# Substitutions in a minibinder against a MAM domain-containing protein

The starting design is a 75-residue, three-helix minibinder that rests its first and third helices on the target, a MAM domain-containing protein from a Calditrichota bacterium. All structures and binding outcomes here come from computation, and none has been measured.

Target sequence: MLFNSFESARDTTNWYWTGTHSFSSDVPPGGGGQALEVSGGNIFPIGTFITQPLRYGGYFTLQCWGKIRGNGGYVELATISDHEVSDAIQAEIIEPQWQFVRASDTLYCPPNKSLMLTLQAGMVRDGQILVDLIEIKKIASAGNPPPERRRLSKK

Starting design: NELQEFLKEEAKNFYKKVKKEYKEKGMKDPKALEQVKKLKDKFIKAVDKGASEKTLKELGREIFHKAVRILFFSN

Structure prediction before any mutation:
Amino acid sequence: MLFNSFESARDTTNWYWTGTHSFSSDVPPGGGGQALEVSGGNIFPIGTFITQPLRYGGYFTLQCWGKIRGNGGYVELATISDHEVSDAIQAEIIEPQWQFVRASDTLYCPPNKSLMLTLQAGMVRDGQILVDLIEIKKIASAGNPPPERRRLSKK
Amino acid sequence: NELQEFLKEEAKNFYKKVKKEYKEKGMKDPKALEQVKKLKDKFIKAVDKGASEKTLKELGREIFHKAVRILFFSN
Repeated sequence: MLFNSFESARDTTNWYWTGTHSFSSDVPPGGGGQALEVSGGNIFPIGTFITQPLRYGGYFTLQCWGKIRGNGGYVELATISDHEVSDAIQAEIIEPQWQFVRASDTLYCPPNKSLMLTLQAGMVRDGQILVDLIEIKKIASAGNPPPERRRLSKK
Repeated sequence: NELQEFLKEEAKNFYKKVKKEYKEKGMKDPKALEQVKKLKDKFIKAVDKGASEKTLKELGREIFHKAVRILFFSN
């Protein structure tokens, strides 16, 4: 399980930042003293956090609190290795008031791959969102997948 | 138009940051950086041709994914 409440400057020092980030005292219920405000370009992630390789992998969910200050955005979770990045799951941030948001799908992470968490705004200049209490939960081991909630079509 | 220029500038700035970070890490494979640059140039051409939001997001993801792989999983 990975959890970030953004209560310390350390909580952002292991991120790769290509947009602007700062702390805000505007927080959701249970958000403590500060949340993360991000802004910047809209095509590329504003911030990226990559875990160490997860030895056992597993099935993961993504949830957070989110609020827009301009146009919407999202928090994404994918797997990454030296030669590929998976399709992502998303928690969409589309409301001007704090809302708890959860990705609708789970993400499978194979053993020895990393999780990549990204923050992104929409396709408009200077997208701005607030996020807090980002949680990545392991809900099943790689050998014991959770029940399928929705089946994706194949062409 | 103004959105097109904004998007092209975003791509150029992103590449500039990747190039800087790659060189600061002491990673000297010019082929790796050239691959990211070619993807950036493809994105810029797509912007000039009026490509859809979906297409531009897909191309942007290609640039980003290649960049993070060379920055965090090379060497």

Helix 1 runs along the target's G41–F44 loop and reaches a second loop at M123–R125. Helix 3 crosses the target's strands, where binder F64 meets target T48, M116 and T118, and ends beside target I80–V85. Helix 2 contributes little direct contact. Each variant is built on the best design so far, called the current lead, and compared with it.

1. The first variant combines K31E and G60I. Binder K31, in helix 2, has no stable target contact, while G60, in helix 3, grazes target I43 and F44. The variant is predicted to bind more weakly. I60 lies against target I43, F44 and M123, but binder E10 loses its hydrogen bonds to the backbone of target N42 and I43. The branched side chain may nudge this loop away from helix 1, though K31E could also contribute.

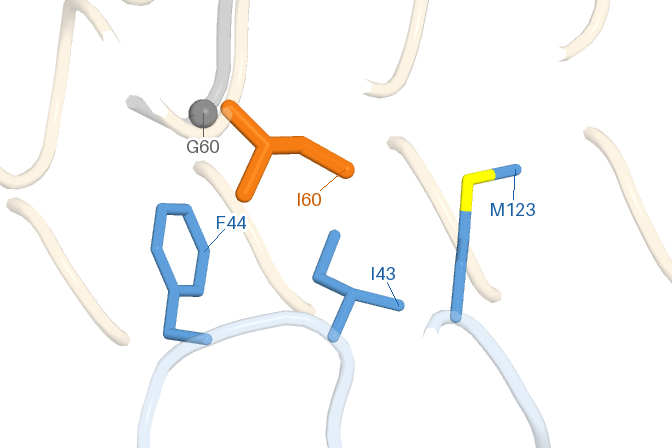
G60I beside target I43, F44 and M123, with the old side chain in gray, the new one in orange and target residues in blue. The close-ups each come from a single predicted structure, whose polar contacts are dashed; the text counts only contacts that most of the models share.

2. R69N and L71K alter the end of helix 3. R69 lies against target I80, D82 and H83 and hydrogen-bonds to the H83 backbone, while L71 touches target Y16. Computed binding goes down sharply. The variant cannot be placed reliably on the target, so there are no new contacts to interpret. Shortening the arginine and putting a charge beside an aromatic ring may both be costly.

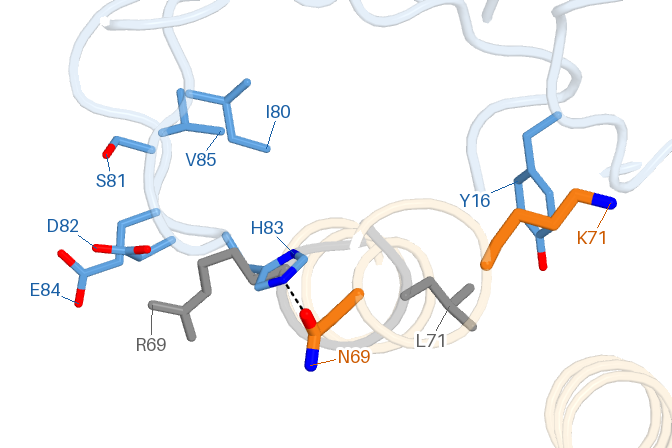
R69N and L71K with target Y16 and the I80–V85 stretch.

3. E10L is paired with F72L. Binder E10 sits along target G41–F44, hydrogen-bonding to the backbone of N42, I43 and F44, and binder F72 rests on target Y16 and I50. The pair underperforms badly in silico. L72 keeps both partners, whereas L10 touches only target F44, and other helix 1 contacts with that loop fall away. A nonpolar side chain probably suits the exposed backbone poorly, although losing the ring at binder position 72 may matter too.

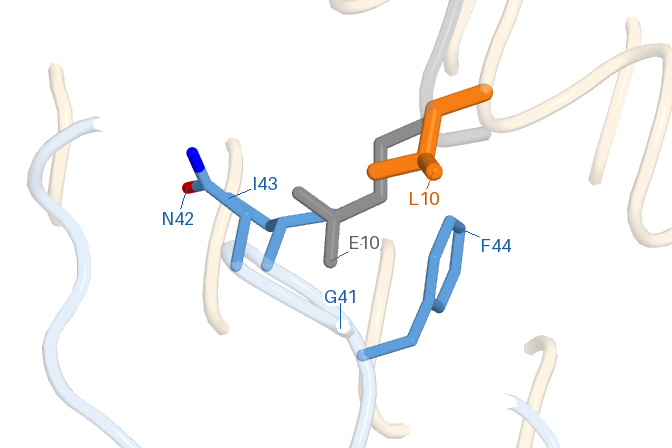
E10L beside target G41, N42, I43 and F44.

4. I63F and F64L change neighbors in helix 3. I63 touches target F44, and F64 spans target P45, T48, M116 and T118. The substitutions are computed to be strongly unfavorable. F63 still meets target F44, but L64 reaches only P45, and binder E10 loses some of its backbone hydrogen bonds. Leucine seems too small to cover the strand surface, and the added ring at 63 may disturb the adjacent target loop.

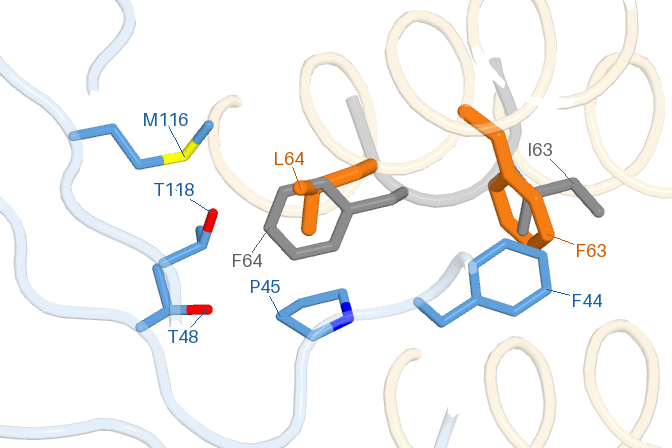
F64L and I63F with target F44, P45, T48, M116 and T118.

5. E53M and K57V replace two charged residues early in helix 3, both in contact with target M123. Predicted binding is essentially unchanged, and the starting design remains the current lead. V57 keeps the contact, while M53 only brushes target I43 and M123. The added hydrophobicity apparently buries little new surface.

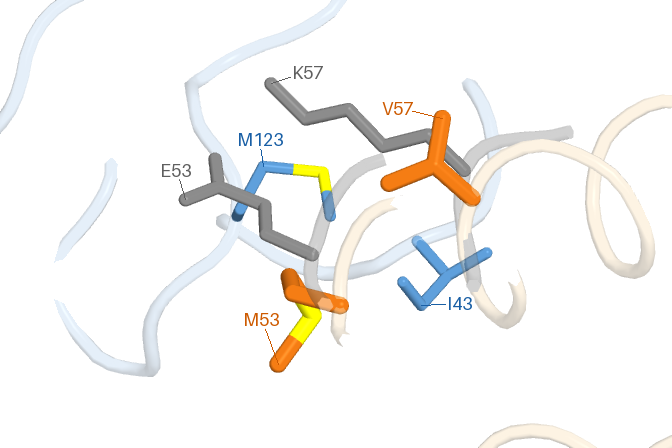
K57V and E53M near target I43 and M123.

6. R69N returns, this time with E2P. Binder E2 forms a salt bridge with target R125, and R69 holds target I80, D82 and H83. The combination is predicted to impair binding severely. P2 has no lasting contact, and N69 makes only a hydrogen bond to the target D82 backbone. Both variants containing R69N fare poorly, which suggests that asparagine cannot replace arginine's long reach, though neither tests it alone.

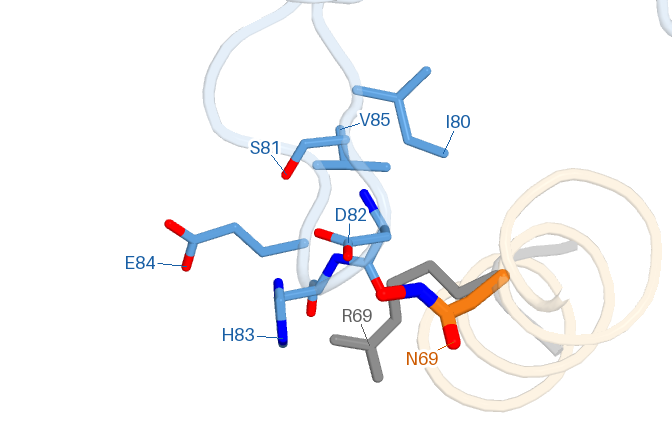
R69N beside target I80, D82, H83 and their neighbors.

7. E10S and G60E approach the same target loop from different helices. E10 hydrogen-bonds to the backbone of target N42–F44, while G60 scarcely reaches target I43 and F44. This variant is predicted to bind more tightly and becomes the current lead. S10 touches target N42 and I43 without the old hydrogen bonds, E60 lies against I43 and F44, and binder F6 gains contact with target G41 and I43. A small polar residue may let helix 1 settle against the loop while glutamate fills the space left by glycine. Their separate shares are unknown.

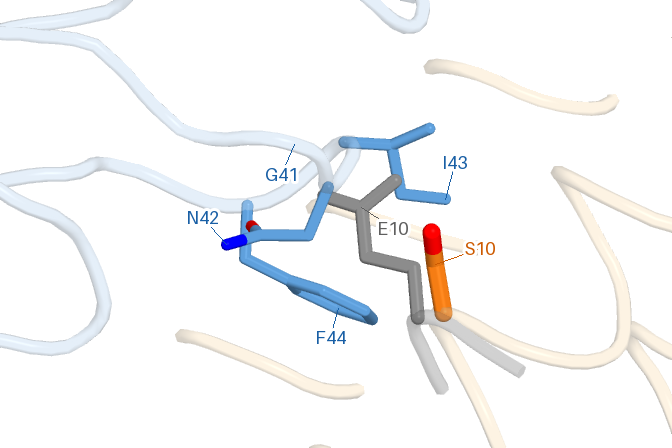
E10S with the target's G41–F44 loop.

8. With S10 and E60 carried forward, P30K changes helix 2 and A51E changes the loop after it. Neither original residue has a steady partner on the target. Computed binding goes down. The new side chains also stay off the target, yet binder K17 and E21 lose their contacts with target Y16. The contacts offer no direct explanation, and an effect on the binder's shape or charge is only a possibility.

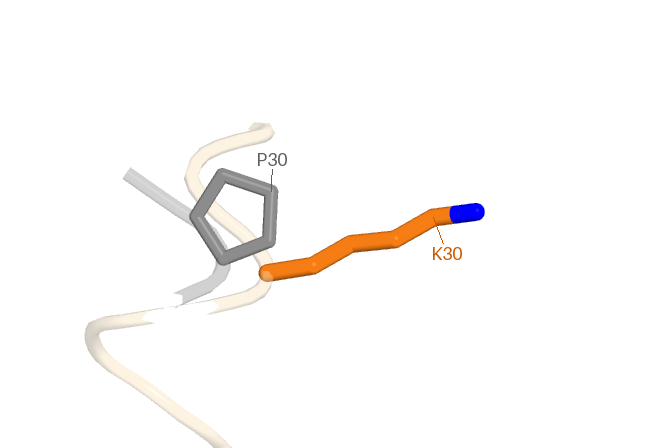
P30K, with no target residue near enough to be drawn.

9. F6W and I63Y enlarge two interface residues. F6 touches target G41–I43, V124 and R125, and I63 touches target F44. The variant performs about as well as the current lead in silico and is not kept. W6 adds target M123 and a hydrogen bond to the G41 backbone, while Y63 stays on target F44. However, binder F64 loses target T48, M116 and T118, so gains at one site may cancel losses at another.

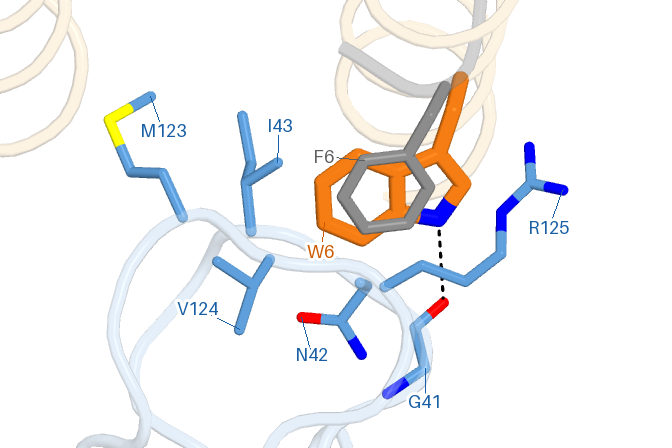
F6W with target G41–I43 and M123–R125.

10. E24K and K28D reverse charges in helix 1 and the following loop, where neither residue has a persistent target contact. The pair is computed to be unfavorable. Neither replacement engages the target, but binder K17 and E21 again let go of target Y16, and K17 loses a hydrogen bond to the target W17 backbone. The cause is unclear and presumably indirect.

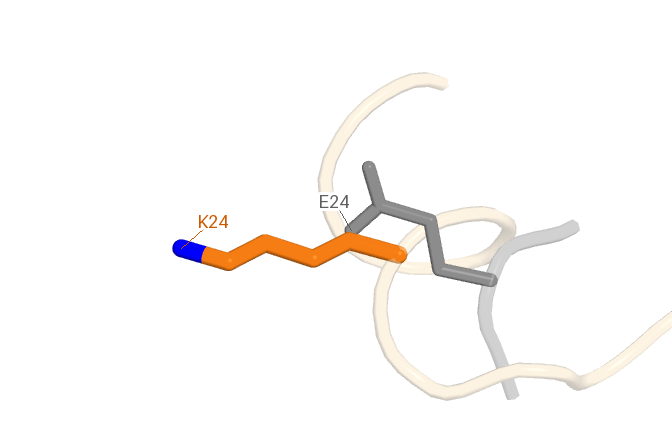
E24K, which has no target residue close enough to show.

11. E24K now accompanies E21L. Binder E21 lies against target Y16 and hydrogen-bonds to it, while E24 has no regular partner. The variant underperforms in silico. L21 merely skims target W17 and T18, K24 stays out of contact, and binder K17 loses target Y16. Leucine's inability to form the hydrogen bond is a plausible cost, but E24K, shared with the previous variant, could also be responsible.

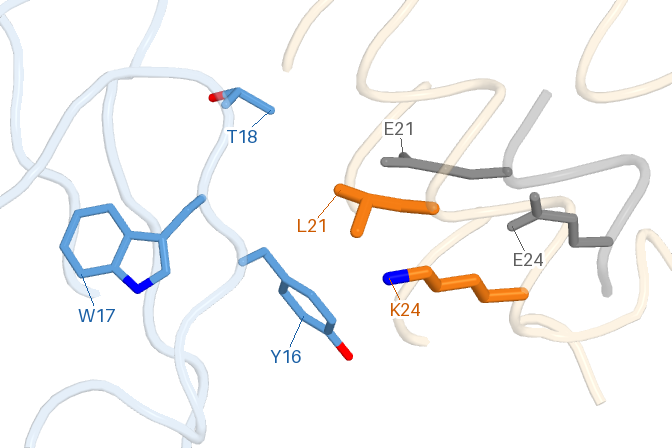
E21L and E24K with target Y16, W17 and T18.

12. L56F and R69M both fall in helix 3. L56 grazes target M123, and in the current lead R69 contacts target I80 and H83–V85, with a hydrogen bond to the H83 backbone. The variant is predicted to bind much more weakly. F56 finds no stable partner, M69 touches only target D82, and binder K57 loses hydrogen bonds to target Y74 and Q120. Methionine is long but lacks arginine's charge and hydrogen-bond donors, which probably suit this acidic stretch. L56F may add to the loss.

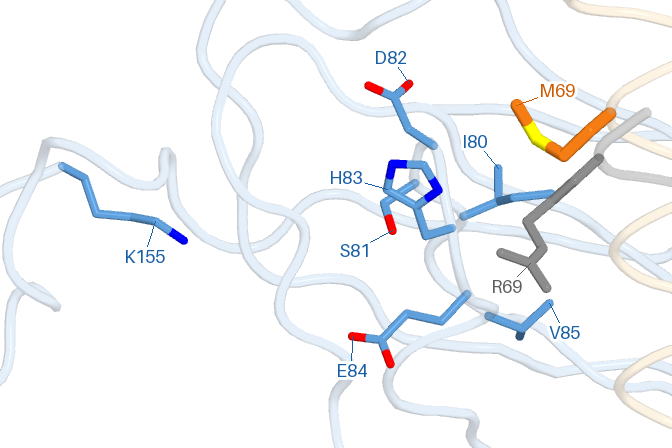
R69M with target I80–V85 and K155.

13. V18A trims a helix 1 residue that brushes target Y16, and E53F replaces a helix 3 residue that only just reaches target M123. Computed binding goes up, making this variant the current lead. A18 has no steady contact, while F53 rests on target N71. Binder K57 gains target G72 and a salt bridge to target E92, and binder E60 hydrogen-bonds to target Y74. Helix 1 gives up contacts around target Y16–T18. The binder appears to trade these for a better seat for helix 3, a change either substitution could encourage.

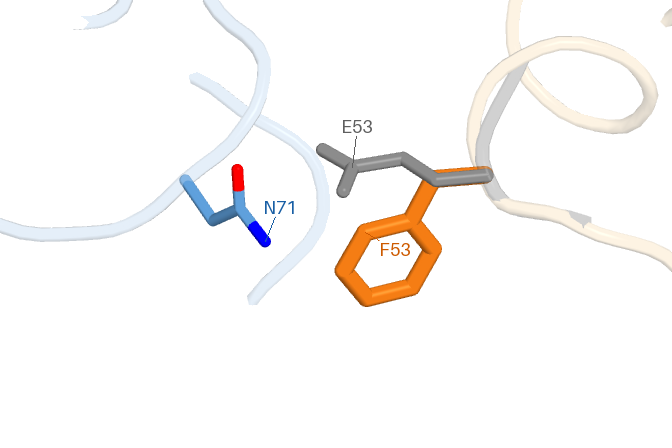
E53F beside target N71, with the old binder laid onto the new pose.

14. On a lead carrying S10, A18, F53 and E60, F53E restores a glutamate and E60K reverses a charge. F53 touches target N71, while E60 contacts target I43 and F44 and hydrogen-bonds to target Y74. The pair is computed to be highly unfavorable. E53 returns to target M123, and K60 hydrogen-bonds to target Y74, Q120 and the I43 backbone. Meanwhile, binder K57 loses target G72, and binder R61 loses target Y74 and Q90. Lysine may sit uneasily between these positive neighbors despite its new bonds, and removing F53 may undo part of the earlier gain.

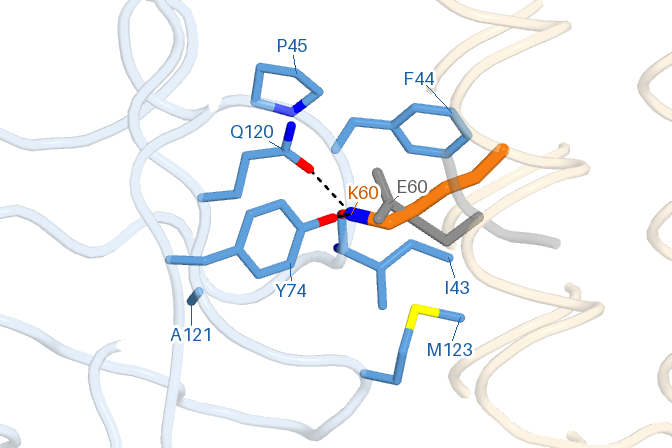
E60K among target I43, F44, Y74, Q120 and M123.

15. L56I is combined with I63P. L56 lightly touches target M123, and I63 rests on target F44. Computed binding falls steeply. Neither new residue holds a contact, the binder shifts on the target, and binder F6 and L7 lose target I43. Proline cannot donate a backbone hydrogen bond, so distortion of helix 3 is a likely explanation, although it is not tested alone.

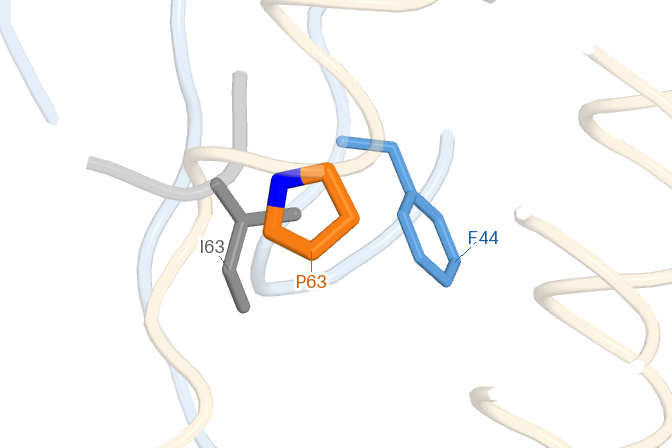
I63P next to target F44.

16. S10G removes a side chain that touches target I43, and F72Y adds a hydroxyl to a ring lying on target Y16, T48 and I50. Together they are predicted to impair binding greatly. G10 only skims target N42 and F44, and Y72 keeps target Y16 and I50 but loses T48. Binder F6, F53 and K57 also lose contacts. Glycine may loosen helix 1, and the hydroxyl may fit poorly on a largely nonpolar patch.

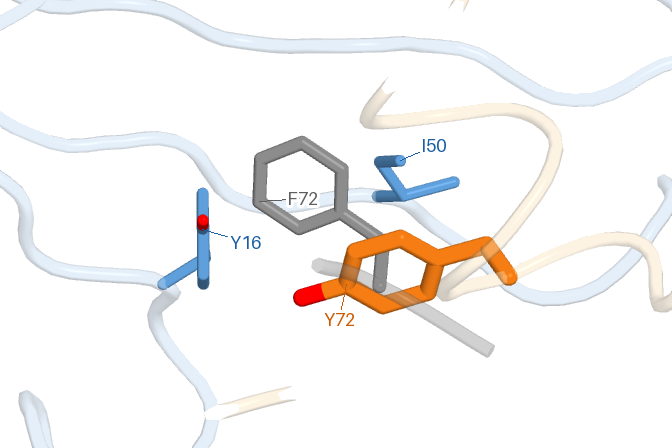
F72Y with target Y16 and I50, with the old binder laid onto the new pose.

The best design overall is variant 13, which carries E10S, V18A, E53F and G60E and is predicted to bind far more tightly than the starting design.

Final design: NELQEFLKESAKNFYKKAKKEYKEKGMKDPKALEQVKKLKDKFIKAVDKGASFKTLKELEREIFHKAVRILFFSN

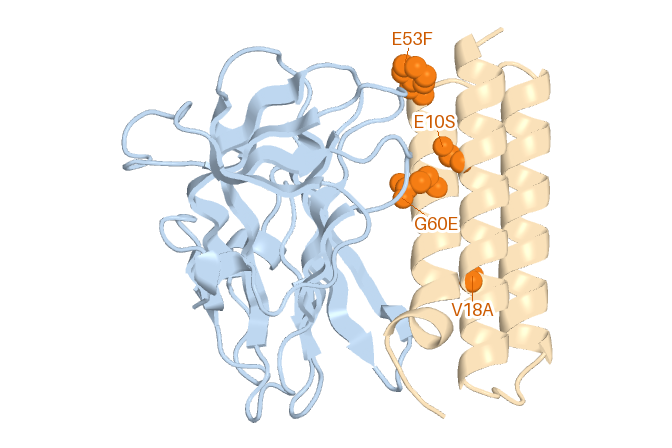
The whole final complex, with the target in pale blue, the binder in pale orange and the side chains that differ from the start as orange spheres.

The predictions favor a binder that surrounds the target's I43 and F44 with hydrophobic side chains, here binder F6, L7, F14, F43 and I63. Beside that loop, they favor a small polar serine at binder position 10 together with glutamate at 60, which can also reach target Y74. Phenylalanine at 53, introduced with alanine at 18, accompanies a pose in which binder K57 and R61 both form salt bridges with target E92. Farther along helix 3, the predictions favor phenylalanine at 64 over target P45, M116 and T118, arginine at 69 beside target H83, and phenylalanine at 72 against target Y16, T48 and I50.

They argue against proline within helix 3, leucine or glycine at binder position 10, isoleucine or lysine at 60, and the replacements tried at 64, 69 and 72. Charge changes away from the interface can also lower computed binding, and extra contacts at one site can come with losses elsewhere. Because the substitutions all come in pairs, each preference for a single position remains an inference.